Side-chain changes in a minibinder against a STAS/SEC14 domain protein

The target is a STAS/SEC14 domain-containing protein from Cyanophyceae, or possibly one domain of it.

Target sequence: MKSRRLTMIEYRNNPDNNIVEISVAGKITEQDLDQIVSRLKTDIEKHDKLRILEEIRSFDGIDPIALWKDVRFGFGYINNFTHAAVVADAKWMRTFAEAVGSILSAEVKAFETSEIETARMWLSKS

Starting binder sequence: SAELQAQIAQVKNEMKIFKKFQKVFNKLIDEQAALVKKMKASLTGSGSAKAALAEEKRTLRSALDFKKNQKFVAKDFQKELDSLLAQ

Predicted structure:
């Protein structure tokens, strides 16, 4: 029996409004990222444009190889994400998320974990 | 060909955007390192203060791992660009 806990990842697309919610806790592996990317590609093929809520419940790090793949995915699909809400308690994560939005000319807003319902409302009005 | 030129332009654009990310991220790393240093200097014996410091140190370690990987990403972009230009 392994004594080590792996990453918790939840991926949900609400078909009524095409908002993808991704919630992560722990350490993100390359396999975890590949699964998320595969599901995002499928939803992009169906709808062309997505709105996304990303909740970071804890940040224990990311596999260096997975991080490189994440960077390449973001650049390749930059025009398929119109709005992104980032929910995280770490201030520098929120600051970085909004800076990413500015660089990409994308609508990105950051929220504290206690504000997750506000983030959902902001995405639904987009 | 038109397709090859479009591929070259896309890689160059991705490299330009990545450089902007590098600048912002590196500034945030410096700020996180300063926070950890300040917390160490102010550290009390309380368990909550030690836990808070440990969390910010973990965040810094993760950010530094990302910084280490930036050069691999830049190198991979350059390799891709060189390959396209050789066609």
């Amino acid at each position: 029996m392994k004594s080590r806990r792996l990453t918790m990842i939840e991926y949900r697309n609400n078909p009524d409004n095409n908002i993808v919610e991704i919630s992560v806790a722990g350490k993100i592996t390359e396999q975890d990222l590949d699964q998320i990317v595969s599901r995002l590609k499928t939803d992009i093929e169906k709808h062309d444009k997505l709105r996304i809520l990303e909740e970071i419940r804890s940040f224990d790090g990311i596999d260096p190889i997975a991080l490189w793949k994440d960077v390449r995915f973001g650049f390749g699909y930059i025009n398929n994400f119109t709005h992104a809400a980032v929910v995280a308690d770490a201030k520098w994560m929120r600051t970085f998320a909004e800076a990413v939005g500015s660089i990409l000319s994308a609508e990105v807003k950051a929220f504290e974990t206690s504000e997750i319902e506000t983030a959902r409302m902001w995405l639904s009005k987009s | 060909s038109a397709e090859l030129q479009a591929q070259i332009a896309q890689v160059k654009n991705e490299m330009k955007i990545f450089k902007k990310f590098q600048k912002v991220f590196n500034k945030l790393i410096d700020e996180q390192a300063a926070l950890v240093k300040k917390m160490k200097a102010s550290l009390t014996g309380s368990g909550s203060a030690k836990a808070a410091l440990a969390e910010e140190k973990r965040t810094l370690r993760s950010a530094l791992d990302f910084k280490k990987n930036q050069k691999f990403v830049a190198k991979d972009f350059q390799k891709e660009l060189d390959s396209l230009l050789a066609q």

The target's site combines largely hydrophobic helical surfaces, including Trp68, Phe75, Trp92 and Phe96, with a loop from Phe59 to Asp63. Its charged residues include Asp60 and Arg72. The 87-residue binder meets it with two helices.

All structures and binding changes described here are computational predictions, not laboratory observations. Each trial alters the current lead, the best design so far, beginning with the starting binder.

Trial 1. What does p.Phe66Arg do to a helix 2 ring that rests on target Leu67?

Prediction: The variant underperforms in silico and cannot be placed reliably. A charge probably suits this nonpolar patch poorly.

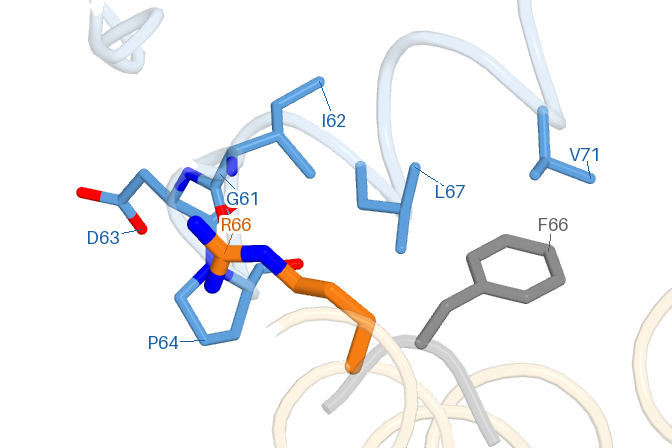
p.Phe66Arg overlaid on the earlier pose near target Ile62 and Leu67, with the old side chain gray, the new orange and target residues blue. The close-ups each come from a single predicted structure, whose polar contacts are dashed; the description keeps to bonds found in a majority of the models.

Trial 2. Binder Lys20 in helix 1 touches target Ile103, while binder Ser62 in helix 2 meets target Phe59 and hydrogen-bonds to the Gly61 backbone. What follows from p.Lys20His with p.Ser62Gln?

Prediction: The pair is expected to hurt. No dependable pose emerges, and neither change can be blamed alone.

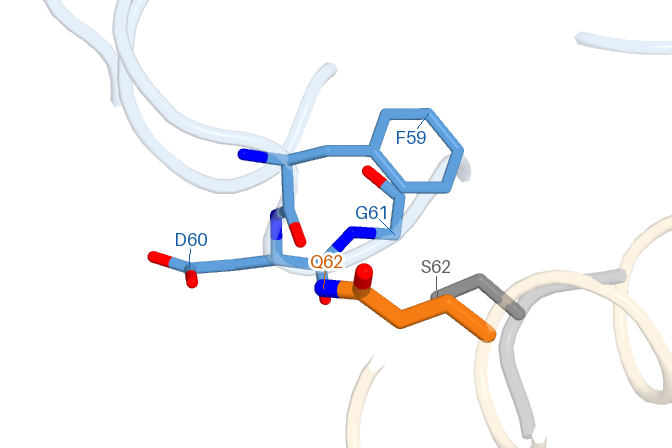
p.Ser62Gln overlaid on the earlier pose, beside target Phe59, Asp60 and Gly61.

Trial 3. How does p.Phe21Tyr fare in helix 1, where the ring contacts target Phe75, Val100, Ile103 and Leu104?

Prediction: It is predicted to be deleterious, with an uncertain pose. Burying a hydroxyl may be costly in this version of the interface.

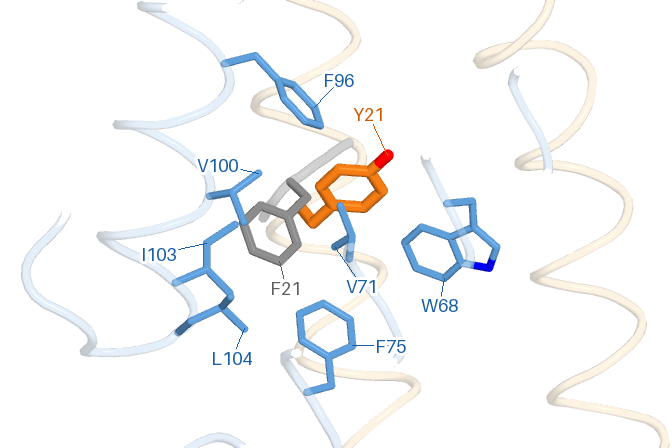
p.Phe21Tyr among target Phe75, Val100, Ile103 and Leu104.

Trial 4. In helix 2, Ser62 bonds to the target loop and Phe77 lies against target Arg72. What about p.Ser62Leu with p.Phe77Glu?

Prediction: The pair outperforms by a wide margin in silico and becomes the current lead. Leu62 gives up the backbone bond and lies against target Phe59 and Asp60. Glu77 forms a salt bridge with target Arg72 and a hydrogen bond with target Trp68. Both added packing and charge pairing may contribute.

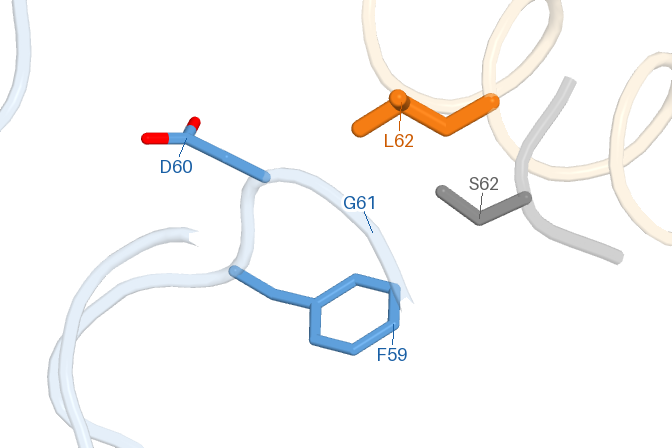
p.Ser62Leu beside target Phe59, Asp60 and Gly61.

Trial 5. Binder Phe21 now touches target Trp68, Val100, Ile103 and Leu104, while Arg58 in helix 2 pairs with target Asp60 and bonds to the Phe59 backbone. What do p.Phe21Met and p.Arg58Phe do?

Prediction: They are expected to hurt badly. Removing the salt bridge may matter, but without a reliable pose the cause stays open.

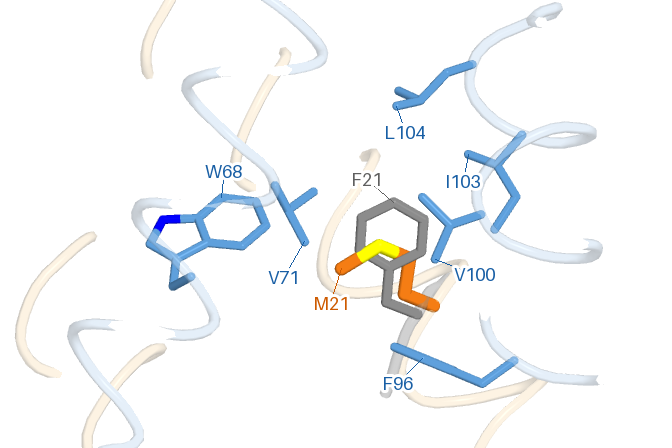
p.Phe21Met among target Trp68, Val100, Ile103 and Leu104.

Trial 6. What if p.Arg58Glu reverses the charge facing target Asp60, while p.Phe66Ile replaces the ring touching target Ile62, Pro64 and Leu67?

Prediction: The variant underperforms heavily in silico. Glu58 finds no lasting partner, Ile66 shifts to target Phe59 and Trp92, and binder Val73 leaves target Pro64 and Ile65. Repulsion from target Asp60 is plausible, though not isolated.

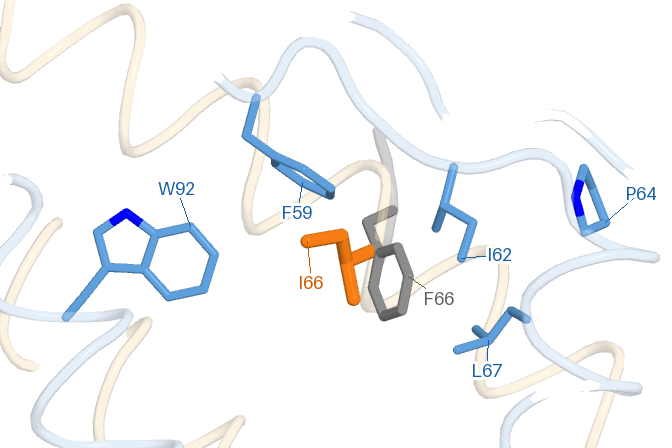
p.Phe66Ile near target Phe59, Ile62, Leu67 and Trp92.

Trial 7. Glu14 in helix 1 forms a salt bridge with target Arg72. How does p.Glu14Gln fare?

Prediction: It is predicted to be strongly deleterious, and its placement is uncertain. Glutamine is similar in size but uncharged, suggesting that the negative charge matters.

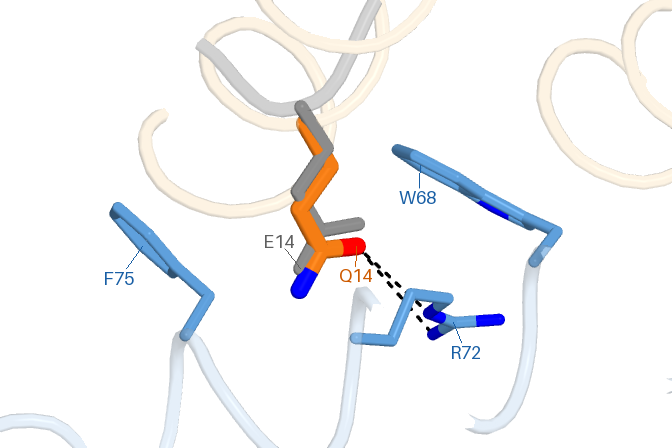
p.Glu14Gln near target Trp68, Arg72 and Phe75.

Trial 8. What does p.Arg58Trp do, replacing the arginine bonded to target Asp60 and Phe59?

Prediction: This is expected to hurt. Trp58 only grazes target Lys2 and Asp60. A new salt bridge from binder Glu55 to target Lys2 apparently cannot make up for the lost bonds.

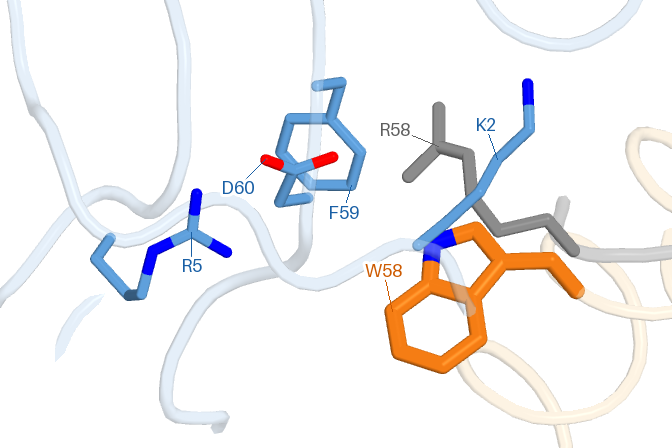
p.Arg58Trp near target Lys2, Phe59 and Asp60.

Trial 9. Thr59 in helix 2 rests on target Trp92. What comes of p.Thr59Gln?

Prediction: It is predicted to be strongly beneficial and joins the current lead. Gln59 hydrogen-bonds to target Trp92 and touches Ala90, while binder Ala63 and Phe66 also gain contact with that tryptophan. The longer amide probably reaches a bond that threonine could not.

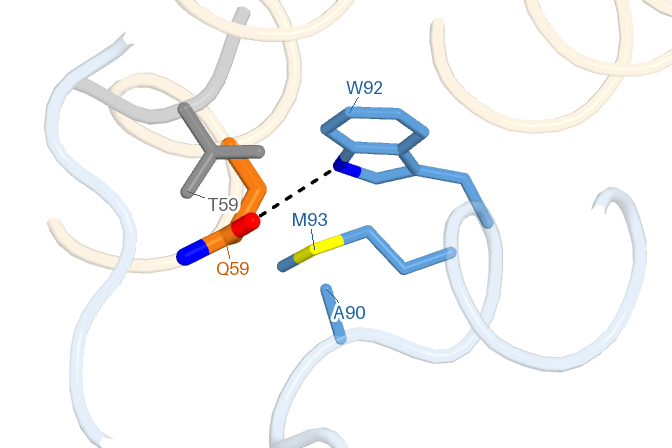
p.Thr59Gln beside target Ala90, Trp92 and Met93.

Trial 10. How does p.Leu62Met fare where leucine touches target Asp60?

Prediction: It underperforms markedly in silico. Met62 keeps that contact, but binder Phe66 loses target Trp92 and Phe96. The flexible side chain may shift neighbouring packing, as its own contacts do not explain the drop.

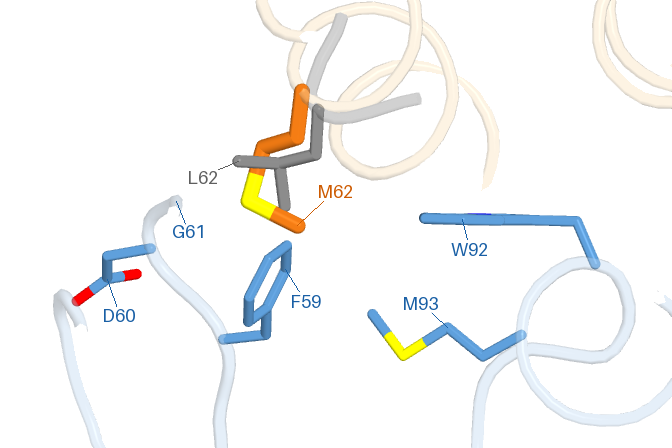
p.Leu62Met near target Phe59, Asp60 and Trp92.

Trial 11. In helix 2, Asn69 bonds to the target's Ile62 backbone and Phe72 covers target Pro64 and Ile65. What about p.Asn69Ser with p.Phe72Lys?

Prediction: The pair is predicted to be neutral and is not kept. Ser69 preserves the bond and Lys72 still touches target Pro64, which may suffice.

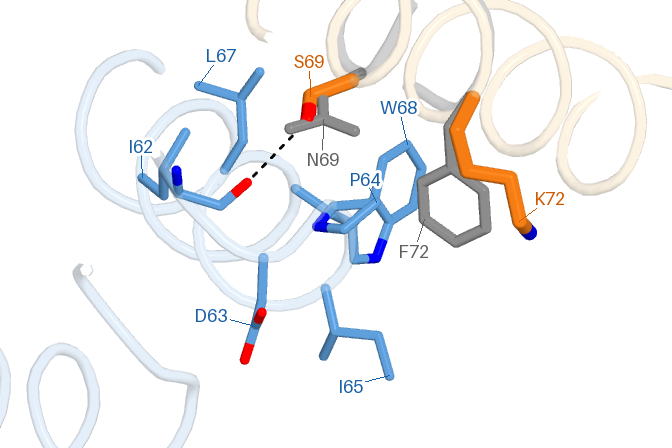
p.Asn69Ser and p.Phe72Lys near target Ile62, Pro64 and Ile65.

Trial 12. Asp76 in helix 2 touches and hydrogen-bonds to target Trp68. What does p.Asp76Gln do?

Prediction: It is expected to help and is carried forward. Gln76 lies against the same ring without the hydrogen bond. The contacts leave the gain unexplained, though a neutral amide may be easier to shield from water.

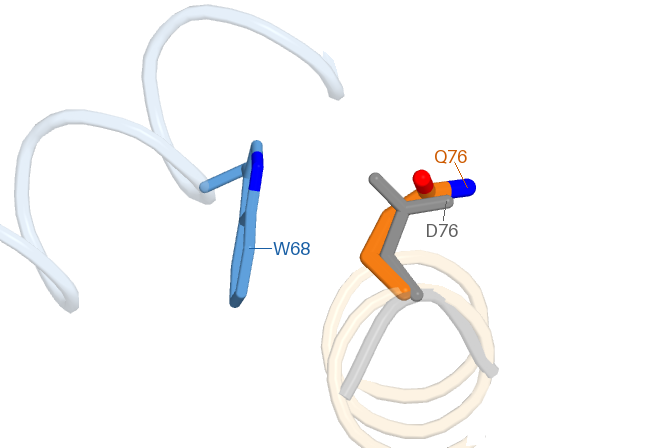
p.Asp76Gln beside target Trp68.

Trial 13. Binder Glu14 now rests on target Phe75, and Gln70 in helix 2 brushes target Leu67 and Phe96. What follows from p.Glu14Arg with p.Gln70Arg?

Prediction: Together they are predicted to be deleterious. Arg70 contacts target Phe96, while Arg14 keeps its contact but brings positive charge near target Arg72. Repulsion is a likely contributor, consistent with trial 7.

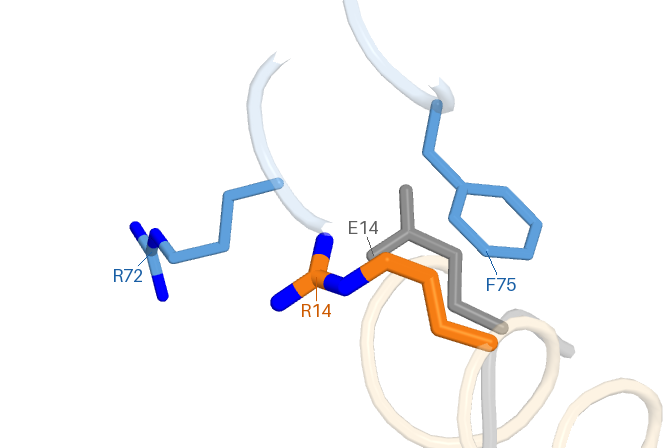
p.Glu14Arg beside target Arg72 and Phe75.

Trial 14. Binder Arg58 pairs with target Asp60, and binder Phe66 meets target Ile62, Leu67, Trp92 and Phe96. How do p.Arg58Gly and p.Phe66Ile fare?

Prediction: They match the current lead in silico and are not kept. Gly58 has no stable contact, Ile66 meets target Phe59 and Trp92, and binder Leu62 gains target Trp92. Repacking may offset the missing salt bridge. Trial 6 differed in both residue 58 and the surrounding design.

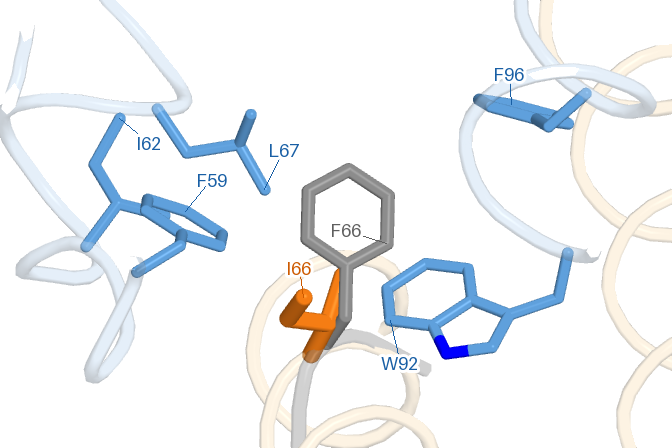
p.Phe66Ile among target Phe59, Leu67, Trp92 and Phe96.

Trial 15. What does p.Ala63Trp do in helix 2, where alanine touches target Trp92?

Prediction: It is expected to hurt. Trp63 keeps the contact, but binder Gln59 loses its hydrogen bond and binder Phe66 leaves target Trp92 and Phe96. The large ring probably crowds its neighbours.

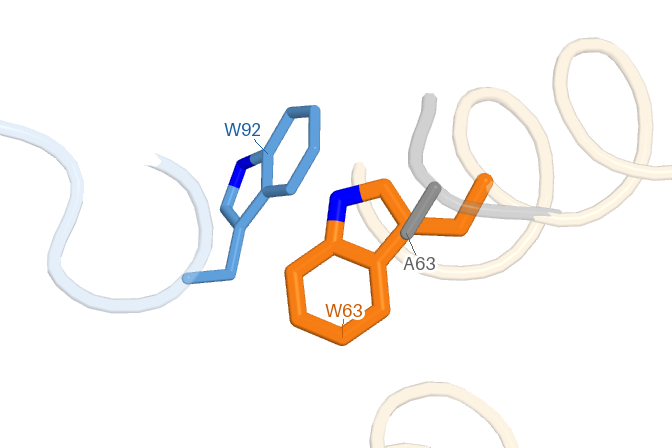
p.Ala63Trp beside target Trp92.

Trial 16. What about p.Gln70Ile, where glutamine only skims target Leu67 and Phe96?

Prediction: It is predicted to be neutral, so the current lead stands. Ile70 touches them just as lightly, probably burying too little surface to matter.

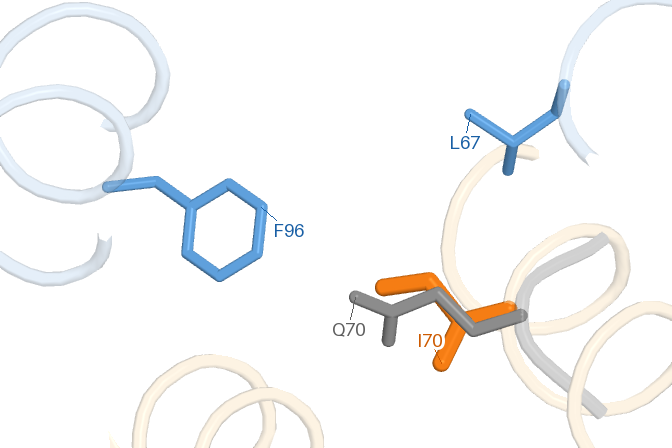
p.Gln70Ile near target Leu67 and Phe96.

Trial 17. With binder Phe21 now against target Phe96, Val100, Ile103 and Leu104, how does p.Phe21Tyr fare?

Prediction: It is expected neither to help nor to hurt and is not kept. Tyr21 trades target Leu104 for Phe75. The contrast with trial 3 suggests that the intervening changes make this position more tolerant.

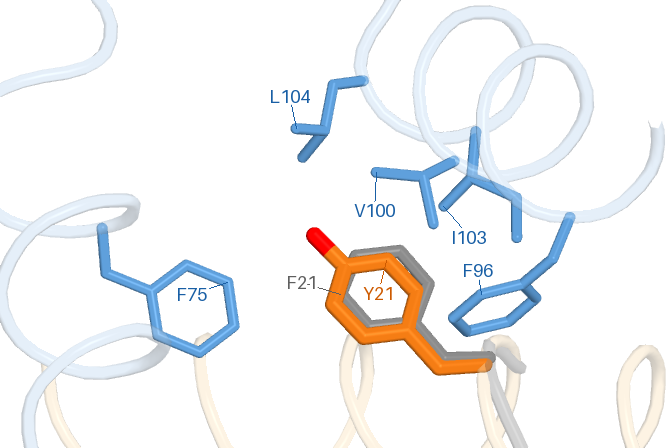
p.Phe21Tyr among target Phe75, Phe96, Val100 and Ile103.

Trial 18. What if p.Phe21Ser removes that same ring, while p.Glu77Ile replaces the glutamate resting on target Trp68?

Prediction: The pair is predicted to be neutral, leaving the current lead in place. Ser21 retains only target Phe96, and Ile77 grazes target Phe75. The contacts do not explain why so much lost packing is tolerated.

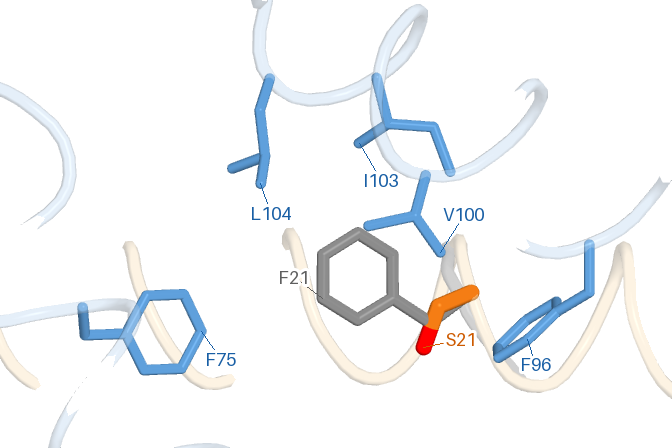
p.Phe21Ser near target Phe96, Val100, Ile103 and Leu104.

The best design comes from trial 12. It carries p.Thr59Gln, p.Ser62Leu, p.Asp76Gln and p.Phe77Glu, has a confidently modelled interface and far outperforms the start in silico.

Final sequence: SAELQAQIAQVKNEMKIFKKFQKVFNKLIDEQAALVKKMKASLTGSGSAKAALAEEKRQLRLALDFKKNQKFVAKQEQKELDSLLAQ

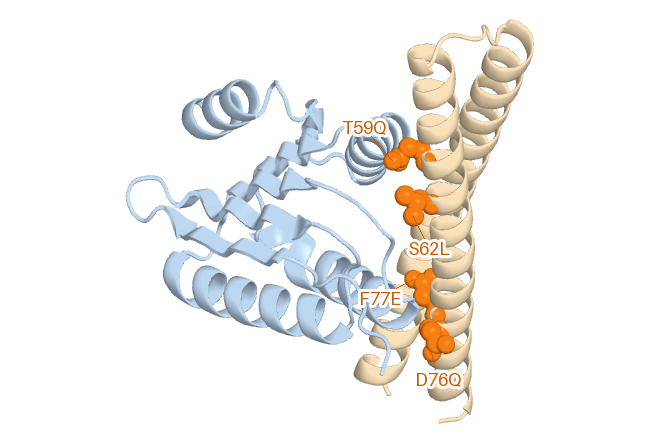
The final complex, with the target pale blue, the binder pale orange and side chains that differ from the start as orange spheres.

The predictions favor a binder that engages target Trp92 with a hydrogen-bonding glutamine at 59, a small residue at 63 and a hydrophobic one at 66. They favor glutamine at 76 against target Trp68 and, as a pair, leucine at 62 on the target loop with glutamate at 77 near target Trp68 and Arg72. In helix 1, Phe21, Phe25 and Leu28 cover the surface around target Phe96, and glutamate is preferred at 14. Binder Arg58 complements target Asp60, although positions 21, 58 and 77 tolerate some replacements in the best design.

The predictions argue against losing the acid at binder position 14, against tryptophan at 58 or 63, and against methionine at 62 or arginine at 66. Because the same change can fare differently in different designs, each preference is best judged alongside the rest of the interface.